Engineer: An isoleucine ringed by hydrophobic binder side chains marks this site on an anti-sigma factor antagonist from Oscillatoriales.

The target is: MYASITDRGLVTVIRPRGEINASNAAAFQDQLTDTVASASNSRVVVDMDQVESLDSSGLMALVSGHSLAVRQGCEFGVCSVSPSIRIIFEISQLDRVFKIYGSPADVTAAIA

The starting minibinder is: SLRRLRRRLRRAVGDPRRFFRIARRIVERRAERNGRDRRVVRAGARFIRESRDAERHREFFRVAARIYEGVVERQ

Backbone model:
């Protein structure tokens, strides 16, 4: 298992660790899309707190998860985005596509 | 402004040389502001450097721009 997964009622949190790059992005994408497929009617959030770096392969994995979530009517977002990861989202324009929360707690609060 | 640079970046998605030139300016502008953090500058520069050489990185940016502007084509 590449990332840990926590189900908090209507929110499923995925916590990848370390670098997400060409060497591991396919495995991350598979895990992410499987999680999204299993989480119908809930919100999926990728917690980036333990992510050290992210390249275009990792970004594509996130895009694939988002696309599947949209098809299923599932909310998809990210949280705990460091300034280093945020600049990558800004360059790729994905900060205008994903909902970005401060922390996992902010995601559960937004559901109420 | 960063908003104008980001708009120009989106419009440049079909022209890789212009795209990465604008992306570098965005990283530089972030470095000039009060929140400038050497880790942010290094992460931005690394991402740009690694993205210049690969067709998959240019294809990614084209896909990302389409998602931003309209996912309707896929629905």
């Amino acid at each position: 298992m590449y990332a840990s997964i926590t189900d908090r009622g209507l929110v499923t949190v995925i916590r990848p660790r370390g670098e997400i790059n060409a060497s591991n992005a396919a495995a991350f994408q598979d895990q992410l899309t499987d999680t999204v497929a299993s989480a119908s009617n809930s919100r999926v959030v990728v917690d980036m707190d333990q992510v050290e770096s992210l390249d275009s392969s990792g970004l594509m994995a996130l895009v694939s998860g988002h696309s599947l979530a949209v098809r299923q009517g599932c909310e998809f977002g990210v949280c705990s985005v460091s300034p280093s990861i945020r600049i990558i989202f800004e360059i790729s324009q994905l900060d205008r596509v994903f909902k970005i929360y401060g922390s996992p707690a902010d995601v559960t609060a937004a559901i109420a | 402004s960063l908003r104008r640079l980001r708009r120009r970046l989106r419009r440049a998605v079909g022209d890789p040389r212009r795209f990465f030139r604008i992306a570098r300016r965005i990283v530089e502008r972030r470095a000039e502001r009060n929140g400038r953090d050497r880790r942010v500058v290094r992460a931005g520069a690394r991402f740009i450097r690694e993205s210049r050489d690969a067709e998959r990185h240019r294809e990614f940016f084209r896909v990302a721009a389409r998602i931003y502007e309209g996912v309707v084509e896929r629905q």

Analyst: That is target I91, which meets binder L9, F47, I48 and F61. Structures and outcomes here are computed, not measured, with each replacement's effect inferred from how a predicted interface scores. Every mutant is compared with the template, the best design so far.

Engineer: What does R46E+R56A do to the binder?

Analyst: It scores below the template. R46 in helix 3 grazes target E19 and S53, and R56 in helix 4 grazes target S56 and S57. A glutamate might repel E19, but the mutant has no reliable pose to confirm that.

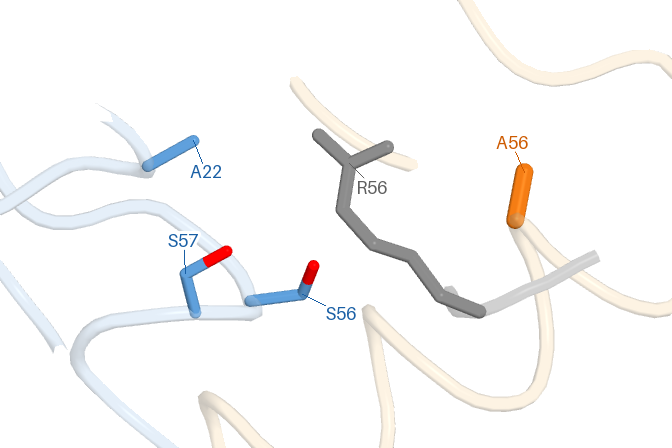
R56A overlaid on the template's pose near target S56 and S57, with the old side chain gray, the new orange and target residues blue. Dashes in these pictures mark polar contacts in a single prediction; a bond that most other predictions lack is treated as absent in the text.

Engineer: And A23P+I67F?

Analyst: Predicted binding is reduced, and the placement is uncertain. Binder A23 lightly touches target I91, while I67 rests on target V97. Proline may distort helix 2, or phenylalanine may crowd its neighbors.

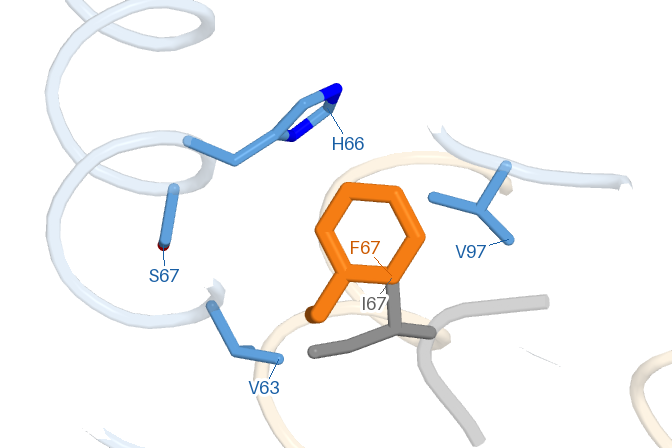
I67F beside target V63, H66, S67 and V97.

Engineer: How does R6P+H57Q fare?

Analyst: It is predicted to destabilize the complex. R6 in helix 1 makes a backbone hydrogen bond with target Q93 and a salt bridge with D95, while H57 hydrogen-bonds to target S56. The new contacts are unresolved, but proline cannot supply that salt bridge.

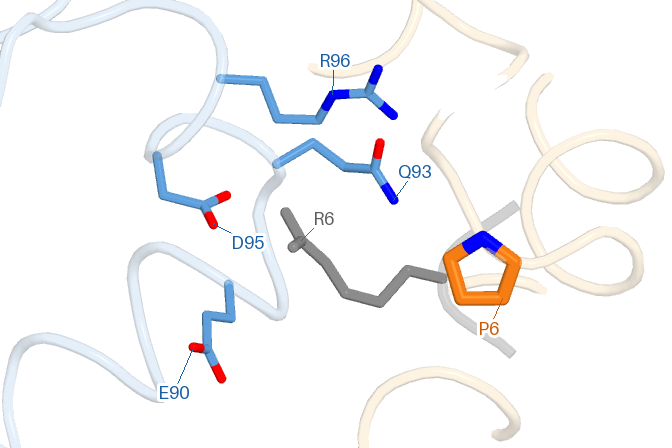
R6P overlaid on the template's pose near target Q93, D95 and R96.

Engineer: What about A43T+G44F in helix 3?

Analyst: The pair scores below the template. A43 sits against target S84, and G44 skims target I87 and I91. There may be little room for larger side chains, though no dependable pose shows a clash.

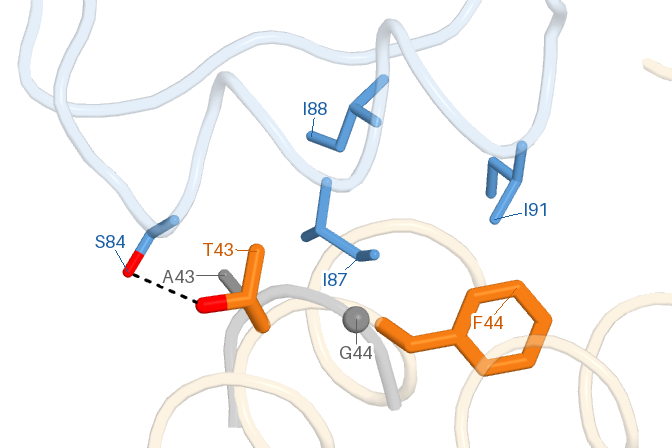
A43T+G44F with target S84, I87, I88 and I91.

Engineer: And H57S+E73R in helix 4?

Analyst: Predicted binding is improved, so this becomes the template. The smaller serine keeps the hydrogen bond to target S56 without histidine's packing, while position 73 has no lasting target contact either way. Elsewhere, binder R10 gains a hydrogen bond to target Q93, and V71 meets target V97. Neither replacement can be credited alone.

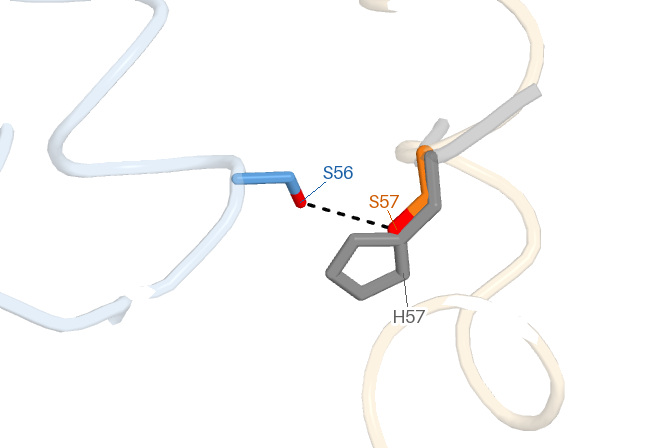
H57S beside target S56.

Engineer: What comes of I26M+R30L in helix 2?

Analyst: Predicted binding is essentially unchanged, and the template stays. Position 26 goes from grazing target I87 to lying against I91. L30 keeps contact with target I87 and E90 but loses arginine's salt bridge to E90. Binder R33 takes up that bridge, possibly compensating.

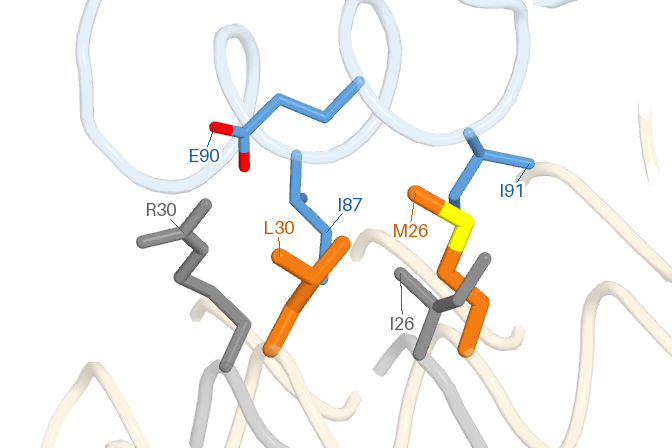
I26M+R30L with target I87, E90 and I91.

Engineer: And R56G+S57M?

Analyst: This mutant scores below the template. Hydrogen bonds from binder R56 to target S57 and from binder S57 to target S56 both disappear, with methionine merely resting on the latter. Glycine may also loosen the helix.

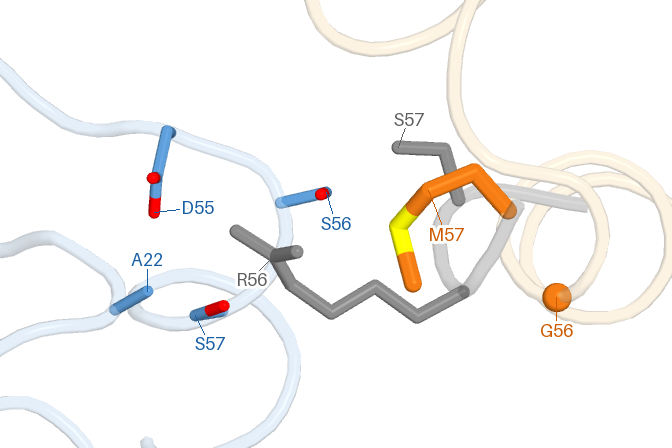
R56G+S57M near target D55, S56 and S57.

Engineer: How about R18E+R30L?

Analyst: It is predicted to stabilize the complex, and both replacements carry forward. L30 again trades the salt bridge for packing against target E90, and binder I26 and V27 take over from L9 and I48 at target I91. Position 18 in helix 2 has no steady target contact before or after, so the contacts do not clearly explain why this pairing beats I26M+R30L.

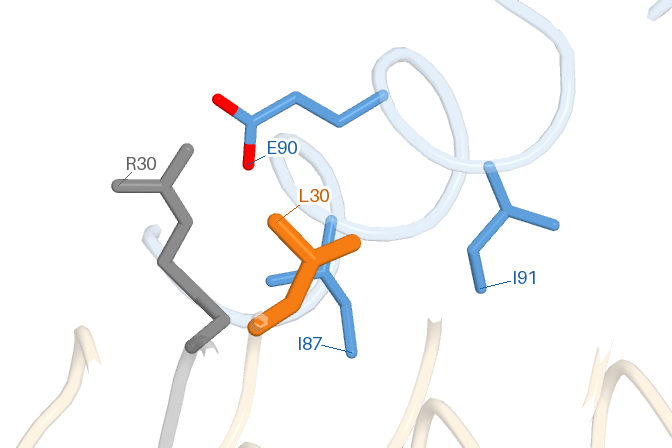
R30L beside target I87, E90 and I91.

Engineer: What does E50D+I67R do?

Analyst: It reduces predicted binding. The shorter D50 eases a like-charge approach to target D55. R67 hydrogen-bonds to target S67 and still meets V97, but loses target V63. That hydrophobic patch may suit isoleucine better than a charged side chain.

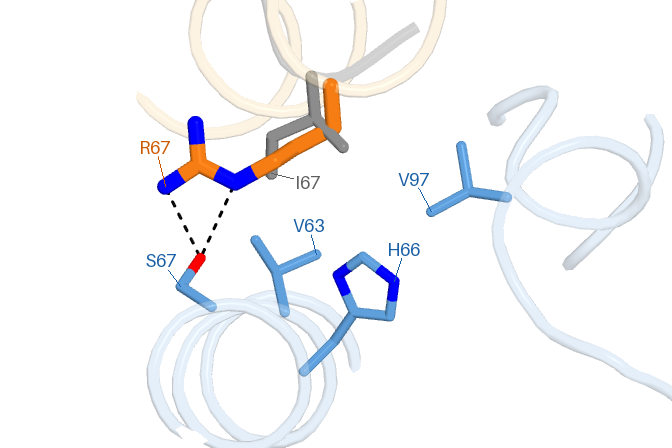
I67R among target V63, H66, S67 and V97.

Engineer: And F47Y+E50K in helix 3?

Analyst: That scores far below the template, with no trustworthy pose. F47 nestles among target D55, L59, I88 and I91, where burying a hydroxyl could be costly. Lysine might be expected to attract D55, but its separate effect is unknown.

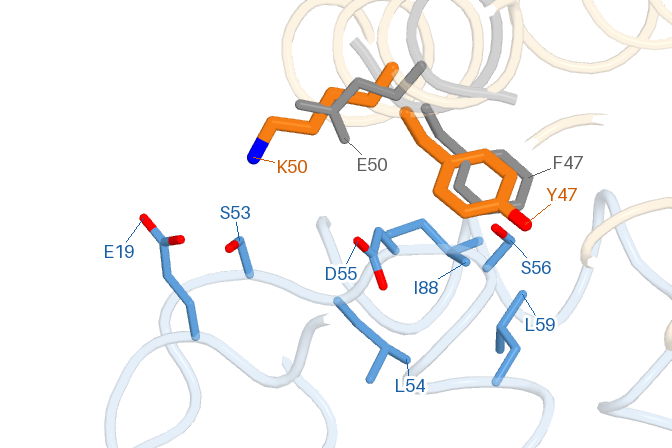
F47Y+E50K near target E19, D55, L59 and I88.

Engineer: What about N34L+F47M?

Analyst: Predicted binding is sharply reduced. N34 in helix 2 only brushes target P83 and I87. Flexible methionine may fill the phenylalanine's space poorly, though the mutant cannot be placed confidently and L34 could contribute.

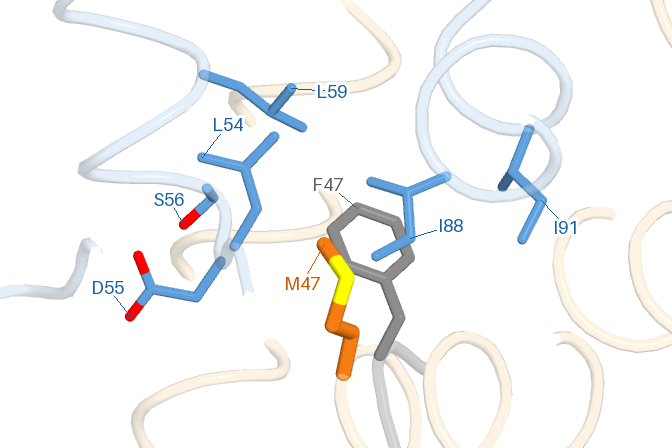
F47M overlaid on the template's pose near target L59, I88 and I91.

Engineer: And S57A+Y68R in helix 4?

Analyst: The pair is predicted to destabilize the complex greatly. Alanine loses what is now a faint contact with target S56. Y68 lies against target R96, so arginine there brings positive charges together, a plausible penalty.

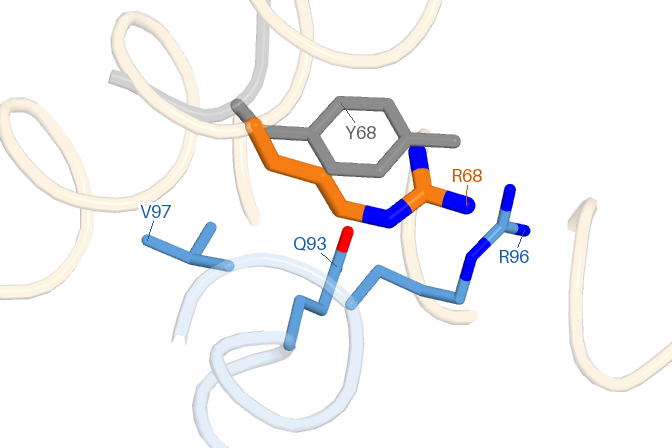
Y68R beside target Q93, R96 and V97.

Engineer: How does F47I+S57Y compare?

Analyst: It scores far below the template. Branched isoleucine may not reproduce the ring's fit against target L59, I88 and I91, and tyrosine may crowd target S56. Without a reliable pose, both remain guesses.

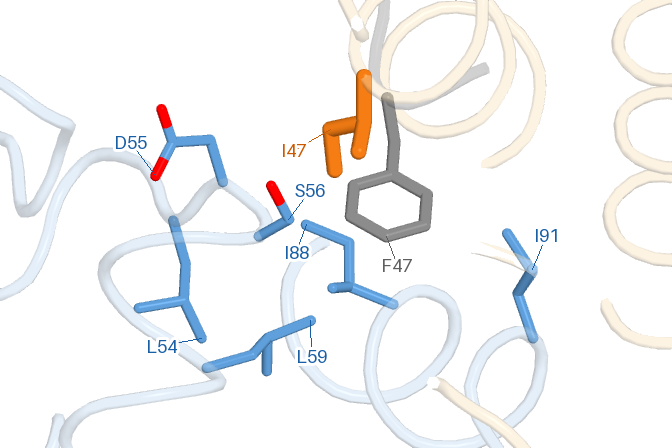
F47I overlaid on the template's pose near target L59, I88 and I91.

Engineer: And N34W+V63I?

Analyst: Predicted binding is greatly reduced. Tryptophan turns a light touch into packing against target P83 and R86, while I63 in helix 4 meets target M60 as valine does. Binder I26 loses target I91, and R39 loses its backbone hydrogen bond with target S84, suggesting that the added bulk shifts the binder.

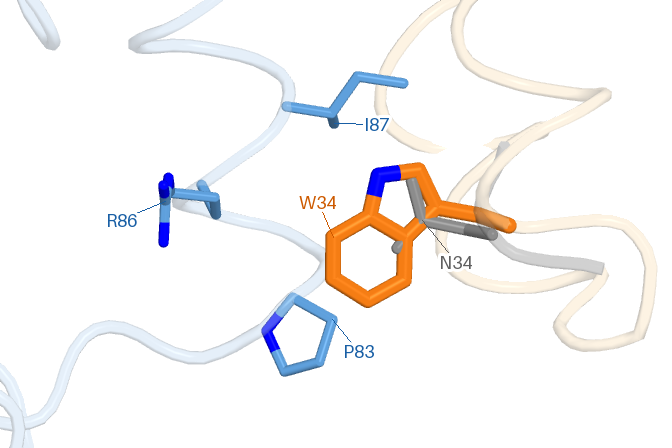
N34W with target P83, R86 and I87.

Engineer: What about R56A+V63I?

Analyst: It scores above the template and replaces it. A56 gives up the hydrogen bond to target S57, and I63 stays on target M60. Target R96 gains a hydrogen bond from binder Q75 and is no longer close to the like-charged binder R6. Each replacement appears in an earlier losing pair, which casts suspicion on those partners, R46E and N34W.

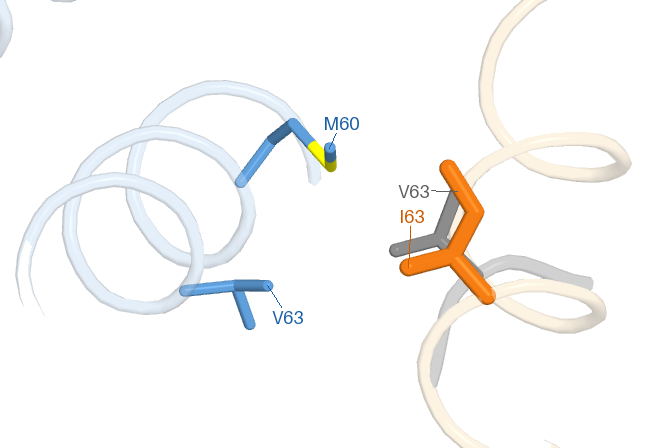
V63I beside target M60 and V63.

Engineer: And N34R+V72L?

Analyst: The complex is predicted to be strongly destabilized. N34 just reaches target P83, and V72 in helix 4 just reaches target R96. Such slight contacts do not explain the drop, and the new pose is uncertain.

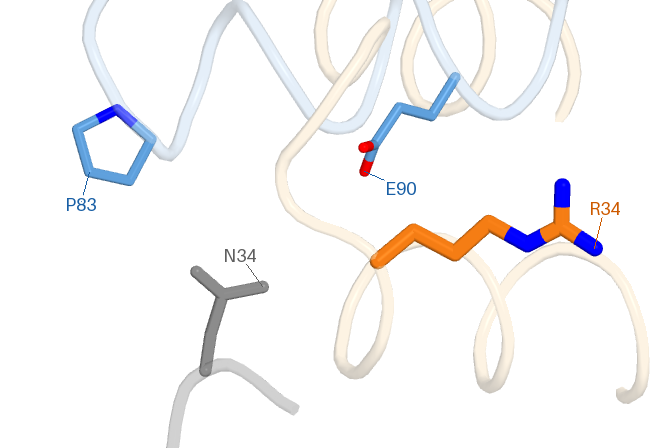
N34R overlaid on the template's pose near target P83 and E90.

Engineer: Which design is best overall?

Analyst: The one carrying H57S+E73R, R18E+R30L and R56A+V63I. It scores far above the start, with a confidently predicted interface.

Its sequence is: SLRRLRRRLRRAVGDPREFFRIARRIVERLAERNGRDRRVVRAGARFIRESRDAEASREFFRIAARIYEGVVRRQ

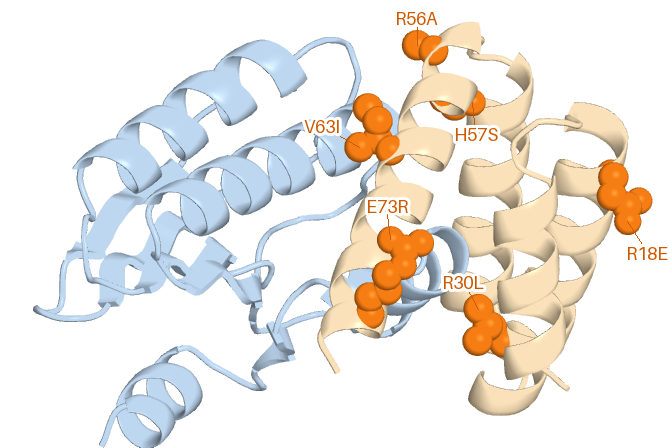
The final complex, with the target pale blue, the binder pale orange and side chains that differ from the start as orange spheres.

Engineer: What does this target want from a binder?

Analyst: The predictions favor a hydrophobic center: binder F47 against target L59, I88 and I91, and F60 against target L59, M60 and L94. Aliphatic side chains flank it, with binder I26, V27 and L30 covering target I91 and I87, and binder I63, I67 and V71 covering target M60, V63 and V97. At the rim, they favor binder R6 and R10 at target Q93, salt bridges from R6 to target D95 and R46 to target E19, Y68 against target R96, and a small serine at binder position 57.

They disfavor replacing F47, enlarging binder positions 34, 43 and 44, putting arginine at 67 or 68, and putting proline in the helices. Because every mutant pairs two replacements, each single-position preference remains an inference.